# Substitutions in a minibinder against a coiled coil domain-containing protein

The surface our binder covers is helical, with a run of acidic side chains, several leucines and a few lysines. It belongs to a coiled coil domain-containing protein from Gammaproteobacteria.

Target sequence: MSKHEYTEKLKKQLAEWEVDIERLETKLDQASDEYKVKLDETLAELKSKRAEIKQKFDKLEDAAEEAWEDVKEGLELAWDSLKLGFLSAKSEFMDKEKD

The binder has 94 residues and meets this surface with its first two helices.

Starting design: SLVGHAIRRLRRLIRRARPITARGPASPGALQRLLDILQGALEIVRDAKRVARADREGDPRRNARYLRELDEIRRQVRQLIARLREIEAERAGQ

Folding the sequences together gives this model.
Amino acid sequence: MSKHEYTEKLKKQLAEWEVDIERLETKLDQASDEYKVKLDETLAELKSKRAEIKQKFDKLEDAAEEAWEDVKEGLELAWDSLKLGFLSAKSEFMDKEKD
Amino acid sequence: SLVGHAIRRLRRLIRRARPITARGPASPGALQRLLDILQGALEIVRDAKRVARADREGDPRRNARYLRELDEIRRQVRQLIARLREIEAERAGQ
């Protein structure tokens, strides 16, 4: 997979992530006071992971050929971290709504 | 599962990082990039353990195995980071 093909795939995945964050923000607005503080902290952590991915994505676009694989590896790890964080947030708040 | 996927990716990272660490990264830039990657790997271990510990619907034996594997991975990653920091310090003292 070329650098260009990978970056286009990643842009699409990031757009899907933005939708997932918006869904969680909607749940924060509806949350009881008991869960609101914890959900807000969890959302802040997910937004921080999003920002980290965007920074690594910018580095990927500027990466020299020799650095490309290292930057790509870091991005894939950050992406896994984001997915695990979102799954953990969903499990903790016991959301019963269907996707 | 996401935890299983993360474990496979982390093991692949360790297999790639070991020979680079053994011979020493080619440049200060390569050294710093590998350190950043391995520090990110520790974050993945933390996140994956959180998911495995919270998973009540999955197989408890599988989740216990995941936790043991993640602990082993964390130990291996910490060893690589420590070695890279030693290399960094040696090069800075020259």

Every structure and binding outcome here is computed rather than measured. Each variant is compared with the working design, the best so far, and a substitution carries forward only where stated.

## Ile37 to Val

With Ile37 to Val, is binding to the target tightened or loosened?

Result: Greatly loosened, the prediction says. Ile37, on helix 2, rests against target Asp70 and Glu73. Valine may be too short to do so, but the variant has no reliable placement to inspect.

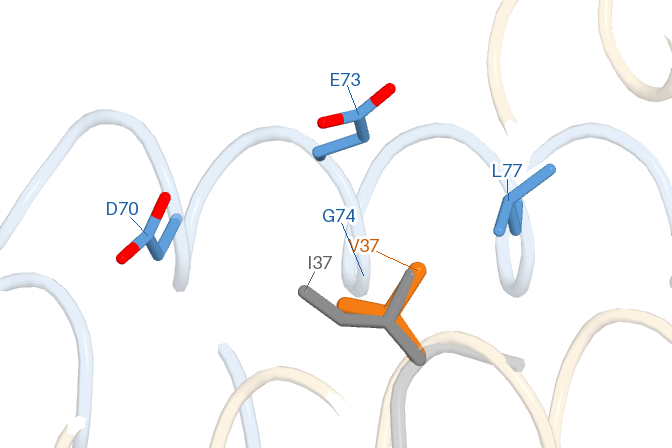
Ile37 to Val, with the old side chain gray, the new one orange, and target Asp70, Glu73, Gly74 and Leu77 blue. Dashes in these pictures mark polar contacts in a single prediction; some don't hold up in repeat predictions, and the text doesn't count them.

## Arg46 to Ala

Does Arg46 to Ala leave the target bound more firmly than the working design does?

Result: No, far less firmly, as modelled. Arg46, on helix 2, sits near the similarly charged target Lys49. Alanine should ease that repulsion, yet no convincing complex emerges, and the contacts do not explain why.

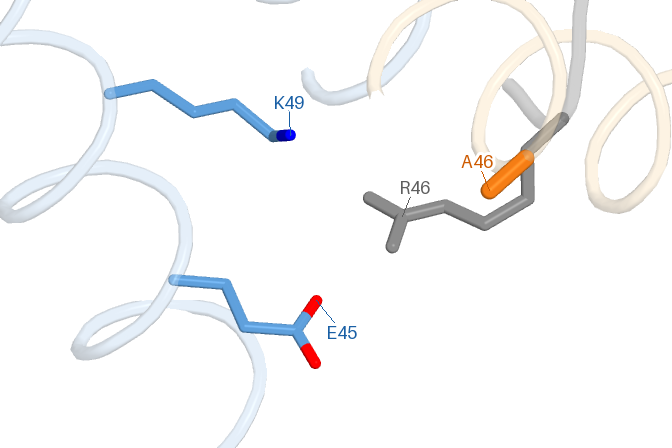
Arg46 to Ala, beside target Glu45 and Lys49.

## Arg33 to Lys

If Arg33 to Lys goes into the binder, is the complex more or less stable?

Result: Much less stable, by prediction. Arg33, on helix 2, lies against target Ala67 and forms a salt bridge with Asp70. Lysine keeps the charge but leaves the docking uncertain, suggesting that arginine's broad, flat tip matters.

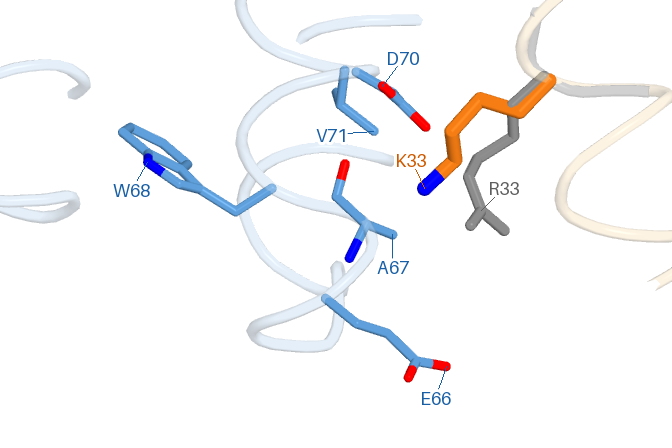
Arg33 to Lys, overlaid on the earlier pose near target Ala67, Asp70 and Val71.

## Glu43 to Asn

Does the Glu43 to Asn variant hold the target more tightly?

Result: Yes, the predicted grip tightens, and this becomes the working design. Glu43, on helix 2, pairs with target Lys49 but also approaches the acidic Glu52. Asparagine makes no lasting contact, so the gain may reflect relieved repulsion. Meanwhile, binder Arg16 switches from target Asp70 to Glu73, and binder Glu57 pairs with target Lys98.

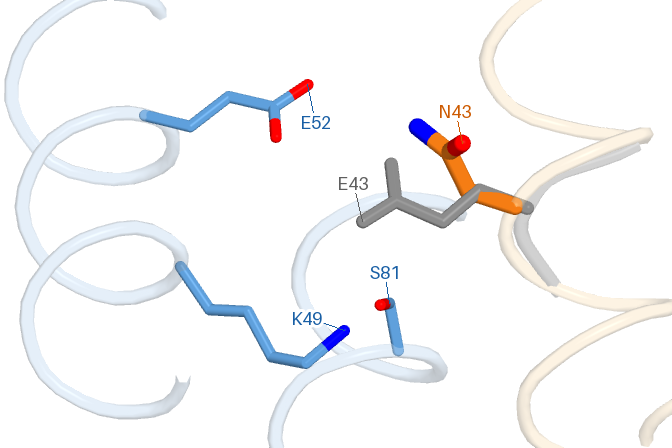
Glu43 to Asn, with target Lys49, Glu52 and Ser81.

## Asp47 to Ser

Would you expect Asp47 to Ser to loosen the binder's hold?

Result: Yes, the computed hold loosens sharply. Asp47, on helix 2, pairs with target Lys49, hydrogen-bonds to Ser81 and touches Leu84, despite the target's nearby Glu45. Serine gives no dependable arrangement, perhaps because it lacks both charge and reach.

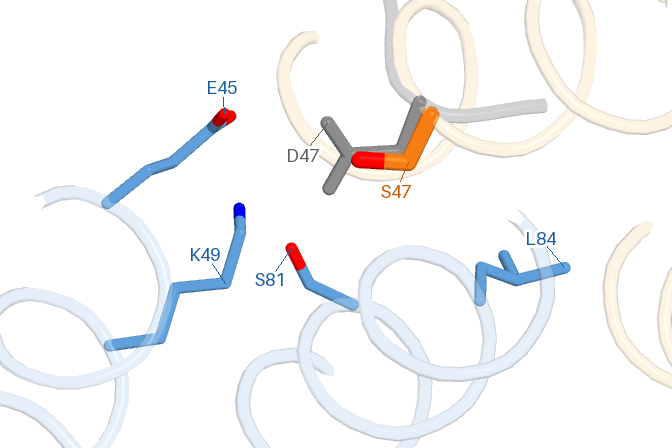
Asp47 to Ser, among target Glu45, Lys49, Ser81 and Leu84.

## Asp47 to Glu

Does Asp47 to Glu tighten or loosen binding?

Result: It greatly loosens predicted binding. Glutamate keeps the charge, yet the binder cannot be placed reliably. Meeting target Lys49 and Ser81 together probably takes aspartate's exact length.

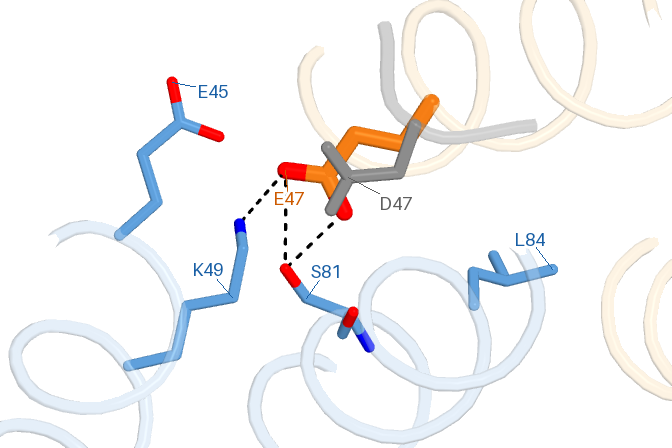
Asp47 to Glu, among target Glu45, Lys49, Ser81 and Leu84.

## Arg50 to His

What do you think: does Arg50 to His leave the target more firmly bound?

Result: No, far less firmly in the prediction. Arg50, on helix 2, forms a salt bridge with target Glu45. Histidine yields no trustworthy structure, so we cannot tell whether the lost charge or the added ring is responsible.

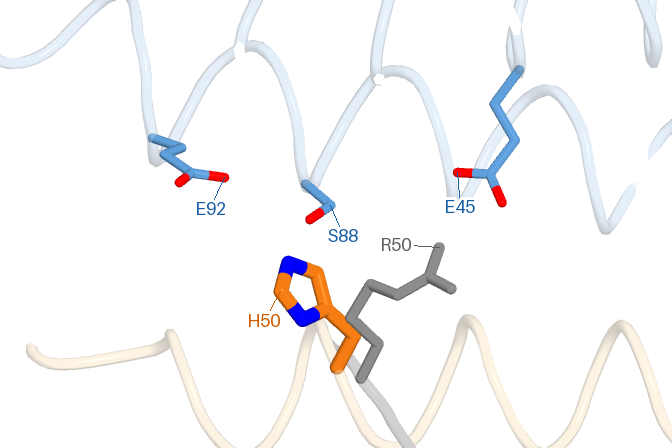
Arg50 to His, near target Glu45, Ser88 and Glu92.

## Ala6 to Ile

Would Ala6 to Ile make the complex more or less stable?

Result: Less stable, as computed. Ala6, on helix 1, grazes target Leu84, whereas isoleucine presses on both Asp80 and Leu84. However, binder Leu2 shifts from target Leu87 to Leu84, and binder Arg9 loses target Leu77. The added bulk seems to displace its neighbours.

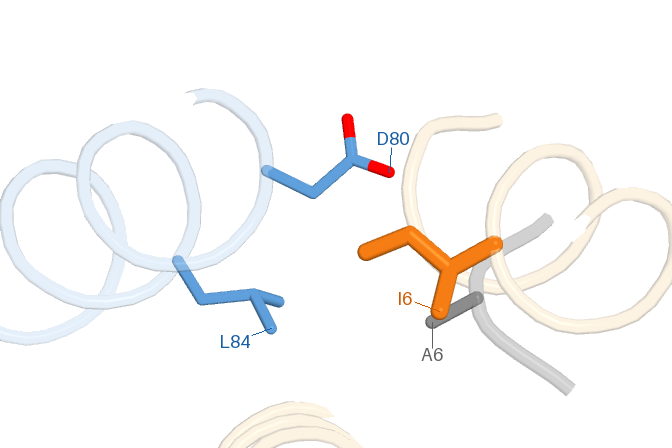
Ala6 to Ile, facing target Asp80 and Leu84.

## Leu13 to Arg

Does the Leu13 to Arg variant grip the target more tightly?

Result: No, its modelled grip is far looser. Leu13, on helix 1, brushes target Glu73 and Leu77. Arginine might seem a partner for that glutamate, but no clear binding arrangement appears, possibly for lack of room.

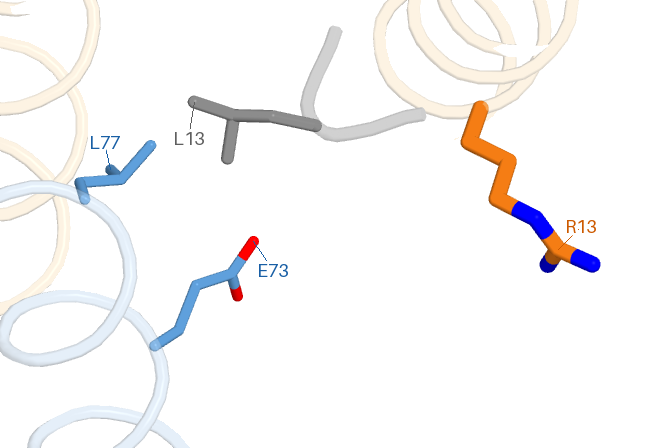
Leu13 to Arg, overlaid on the earlier pose beside target Glu73 and Leu77.

## Ile37 to Glu

Would you expect Ile37 to Glu to loosen the hold?

Result: Yes, the predicted hold weakens greatly. Glutamate loses isoleucine's contacts with target Asp70 and Glu73, probably repelled by their charge. Binder Arg33 also leaves target Ala67 and Asp70, and new contacts elsewhere do not compensate.

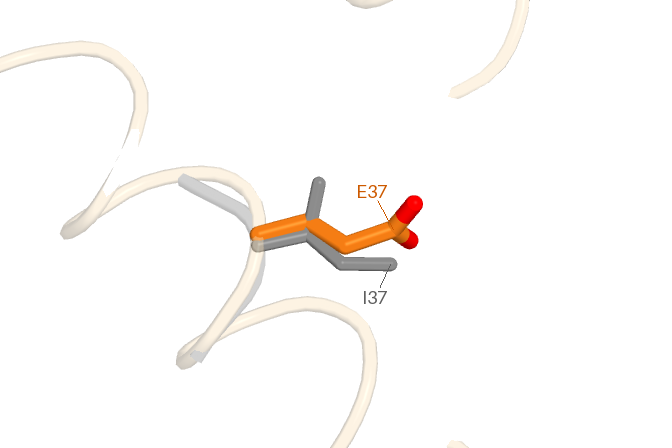
Ile37 to Glu, with the old binder overlaid on the new pose and no target residue near enough to draw.

## Ile37 to Lys

With Ile37 to Lys, is binding tightened or loosened?

Result: Neither, by prediction. Lysine forms salt bridges with target Asp70 and Glu73, which isoleucine only rests against, and reaches Leu77. Binder Glu57 loses target Lys98. The cost of partly burying a charge may cancel the gains.

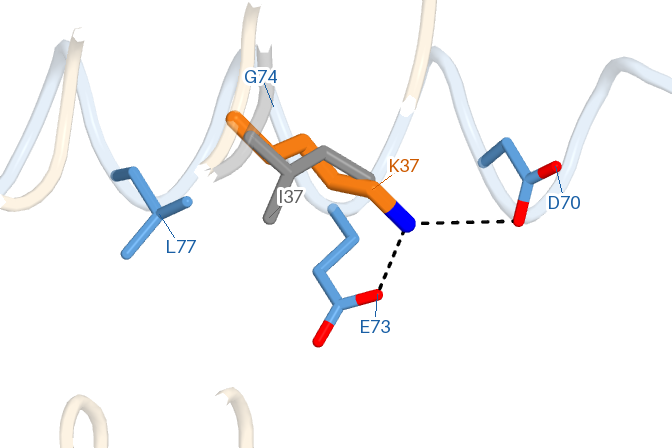
Ile37 to Lys, with target Asp70, Glu73, Gly74 and Leu77.

## Ile37 to Asn

In your view, does Ile37 to Asn leave the target bound more firmly?

Result: Yes, more firmly as modelled, and the substitution joins the working design. Asparagine hydrogen-bonds to target Glu73 and the backbone of Asp70, and touches Leu77, although binder Glu57 loses target Lys98. A neutral amide plausibly suits this acidic patch better than isoleucine's hydrocarbon.

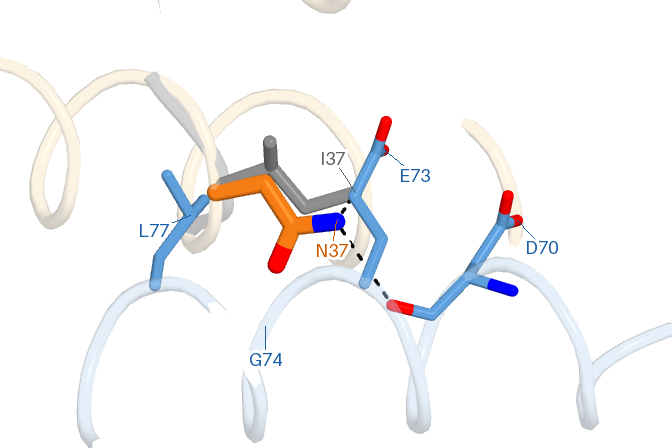
Ile37 to Asn, with target Asp70, Glu73, Gly74 and Leu77.

## Leu13 to Val

If Leu13 to Val goes in, is the complex more or less stable?

Result: About equally stable, as computed. Valine settles against target Glu73 and Leu77, which leucine only skims, but the closer contact brings no evident benefit.

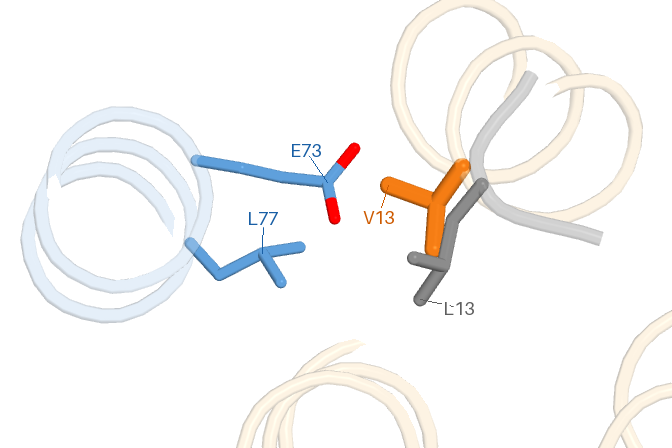
Leu13 to Val, beside target Glu73 and Leu77.

## Leu10 to Tyr

Does the Leu10 to Tyr variant hold on more tightly?

Result: No, its predicted grip loosens. From helix 1, tyrosine leans on target Leu77, which leucine hardly reaches. Binder Asn37 loses its hydrogen bond to target Glu73, which may contribute to the decline.

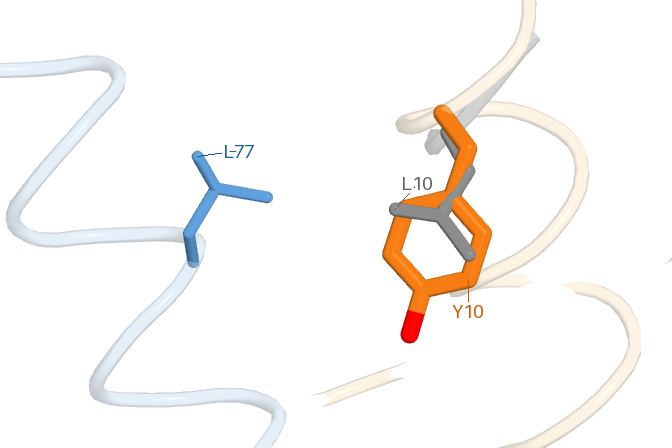
Leu10 to Tyr, facing target Leu77.

## Ile44 to Val

Would you expect Ile44 to Val to loosen the binder's hold?

Result: No, the modelled hold tightens, and the working design takes this substitution. Valine, on helix 2, keeps isoleucine's contacts with target Leu77 and Ser81 and adds Asp80. Binder Ala48 now meets target Leu84, while binder Asn37 leaves target Leu77. The smaller side chain may let the helices sit closer.

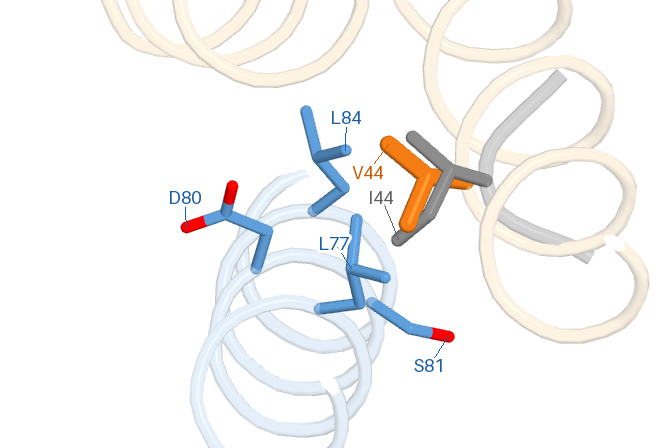
Ile44 to Val, among target Leu77, Asp80, Ser81 and Leu84.

## Ala48 to Tyr

With Ala48 to Tyr, does binding tighten or loosen?

Result: Predicted binding loosens greatly. Tyrosine, on helix 2, keeps alanine's contact with target Leu84 and hydrogen-bonds to the backbone of Asp80. Yet binder Leu2, Val44 and Asp47 lose target Lys83, Asp80 and Leu84, respectively. The ring apparently acts as a wedge.

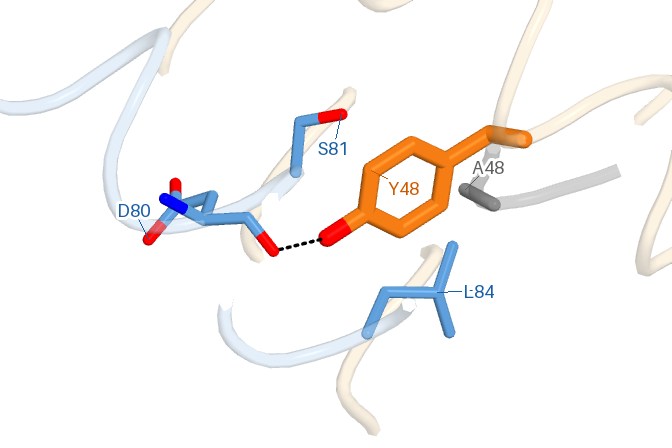
Ala48 to Tyr, near target Asp80, Ser81 and Leu84.

## Arg16 to Tyr

Would you say Arg16 to Tyr leaves the target more firmly bound?

Result: No, about as firmly, by prediction. Arg16, on helix 1, now pairs with both target Asp70 and Glu73, while tyrosine only hydrogen-bonds to Asp70. Binder Asn37 trades its bond to target Glu73 for contact with Leu77. The salt bridges seem replaceable.

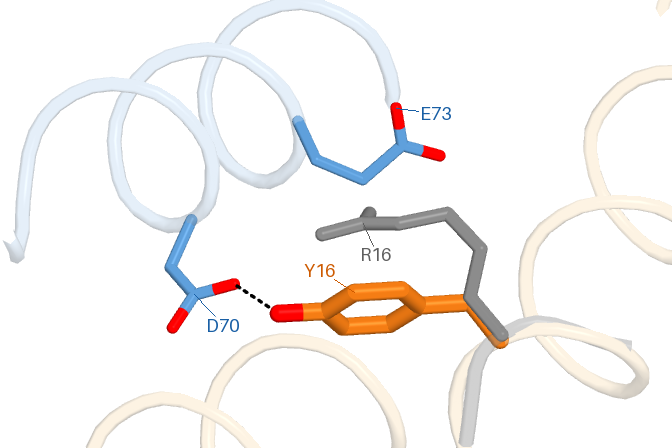
Arg16 to Tyr, beside target Asp70 and Glu73.

## Arg50 to Gln

Would Arg50 to Gln make the complex more or less stable?

Result: About equally stable, as modelled. Glutamine gives up the salt bridge to target Glu45 and just grazes Ser88. Lost charge alone therefore seems unlikely to explain the histidine result, though the working design has since changed.

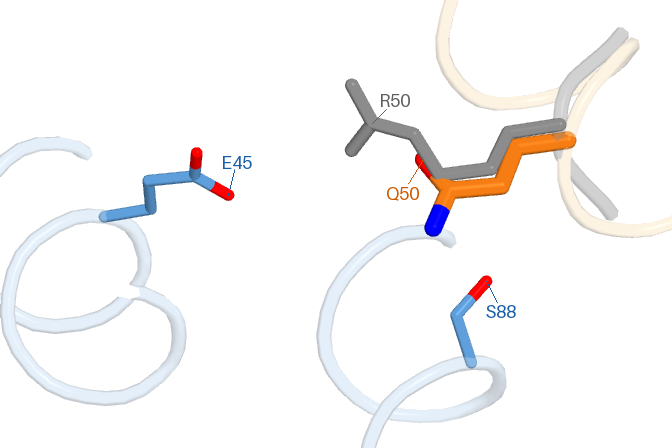
Arg50 to Gln, near target Glu45 and Ser88.

## Arg16 to Lys

Does the Arg16 to Lys variant hold the target more tightly?

Result: No, its computed grip stays similar. Lysine keeps the salt bridge to target Glu73 but not Asp70, and binder Asn37 loses its hydrogen bond to target Glu73. Position 16 again appears tolerant.

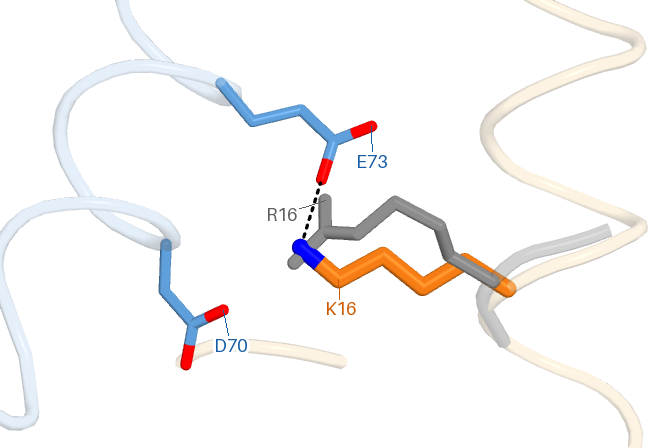
Arg16 to Lys, beside target Asp70 and Glu73.

## Glu43 to Asn, Ile37 to Asn and Ile44 to Val together

The best design overall carries these three substitutions and is predicted to bind far better than the start.

Final design: SLVGHAIRRLRRLIRRARPITARGPASPGALQRLLDNLQGALNVVRDAKRVARADREGDPRRNARYLRELDEIRRQVRQLIARLREIEAERAGQ

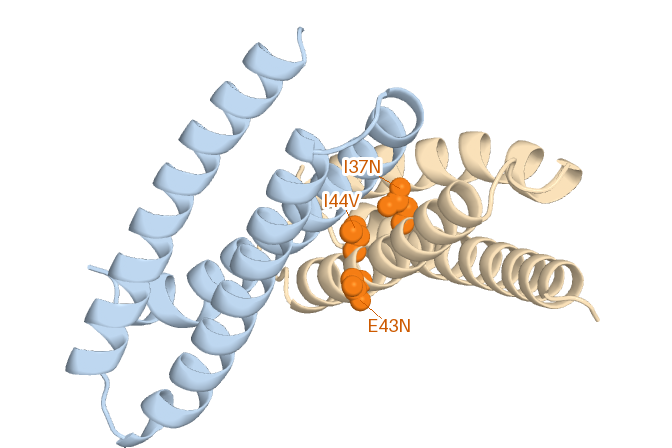
The whole final complex, target pale blue and binder pale orange, with side chains that differ from the start as orange spheres.

So what does this target want from a binder? The predictions favor a closely fitted helix 2: arginine at 33 against target Asp70, a neutral amide at 37 bonding to target Asp70 and Glu73, and aspartate at 47 meeting target Lys49 and Ser81. They prefer small nonpolar side chains at 44 and 48, against target Leu77 and Leu84, and retain arginine at 46 for reasons the contacts leave unclear.

Binder Leu2, Arg9 and Val51 also contact the target, though no variant tests them. Position 13 accepts leucine or valine, position 16 arginine, lysine or tyrosine, and position 50 arginine or glutamine. The predictions advise against extra bulk at 6, 10 and 48, arginine at 13, glutamate or valine at 37, and histidine at 50, and they prefer asparagine to an acid at 43.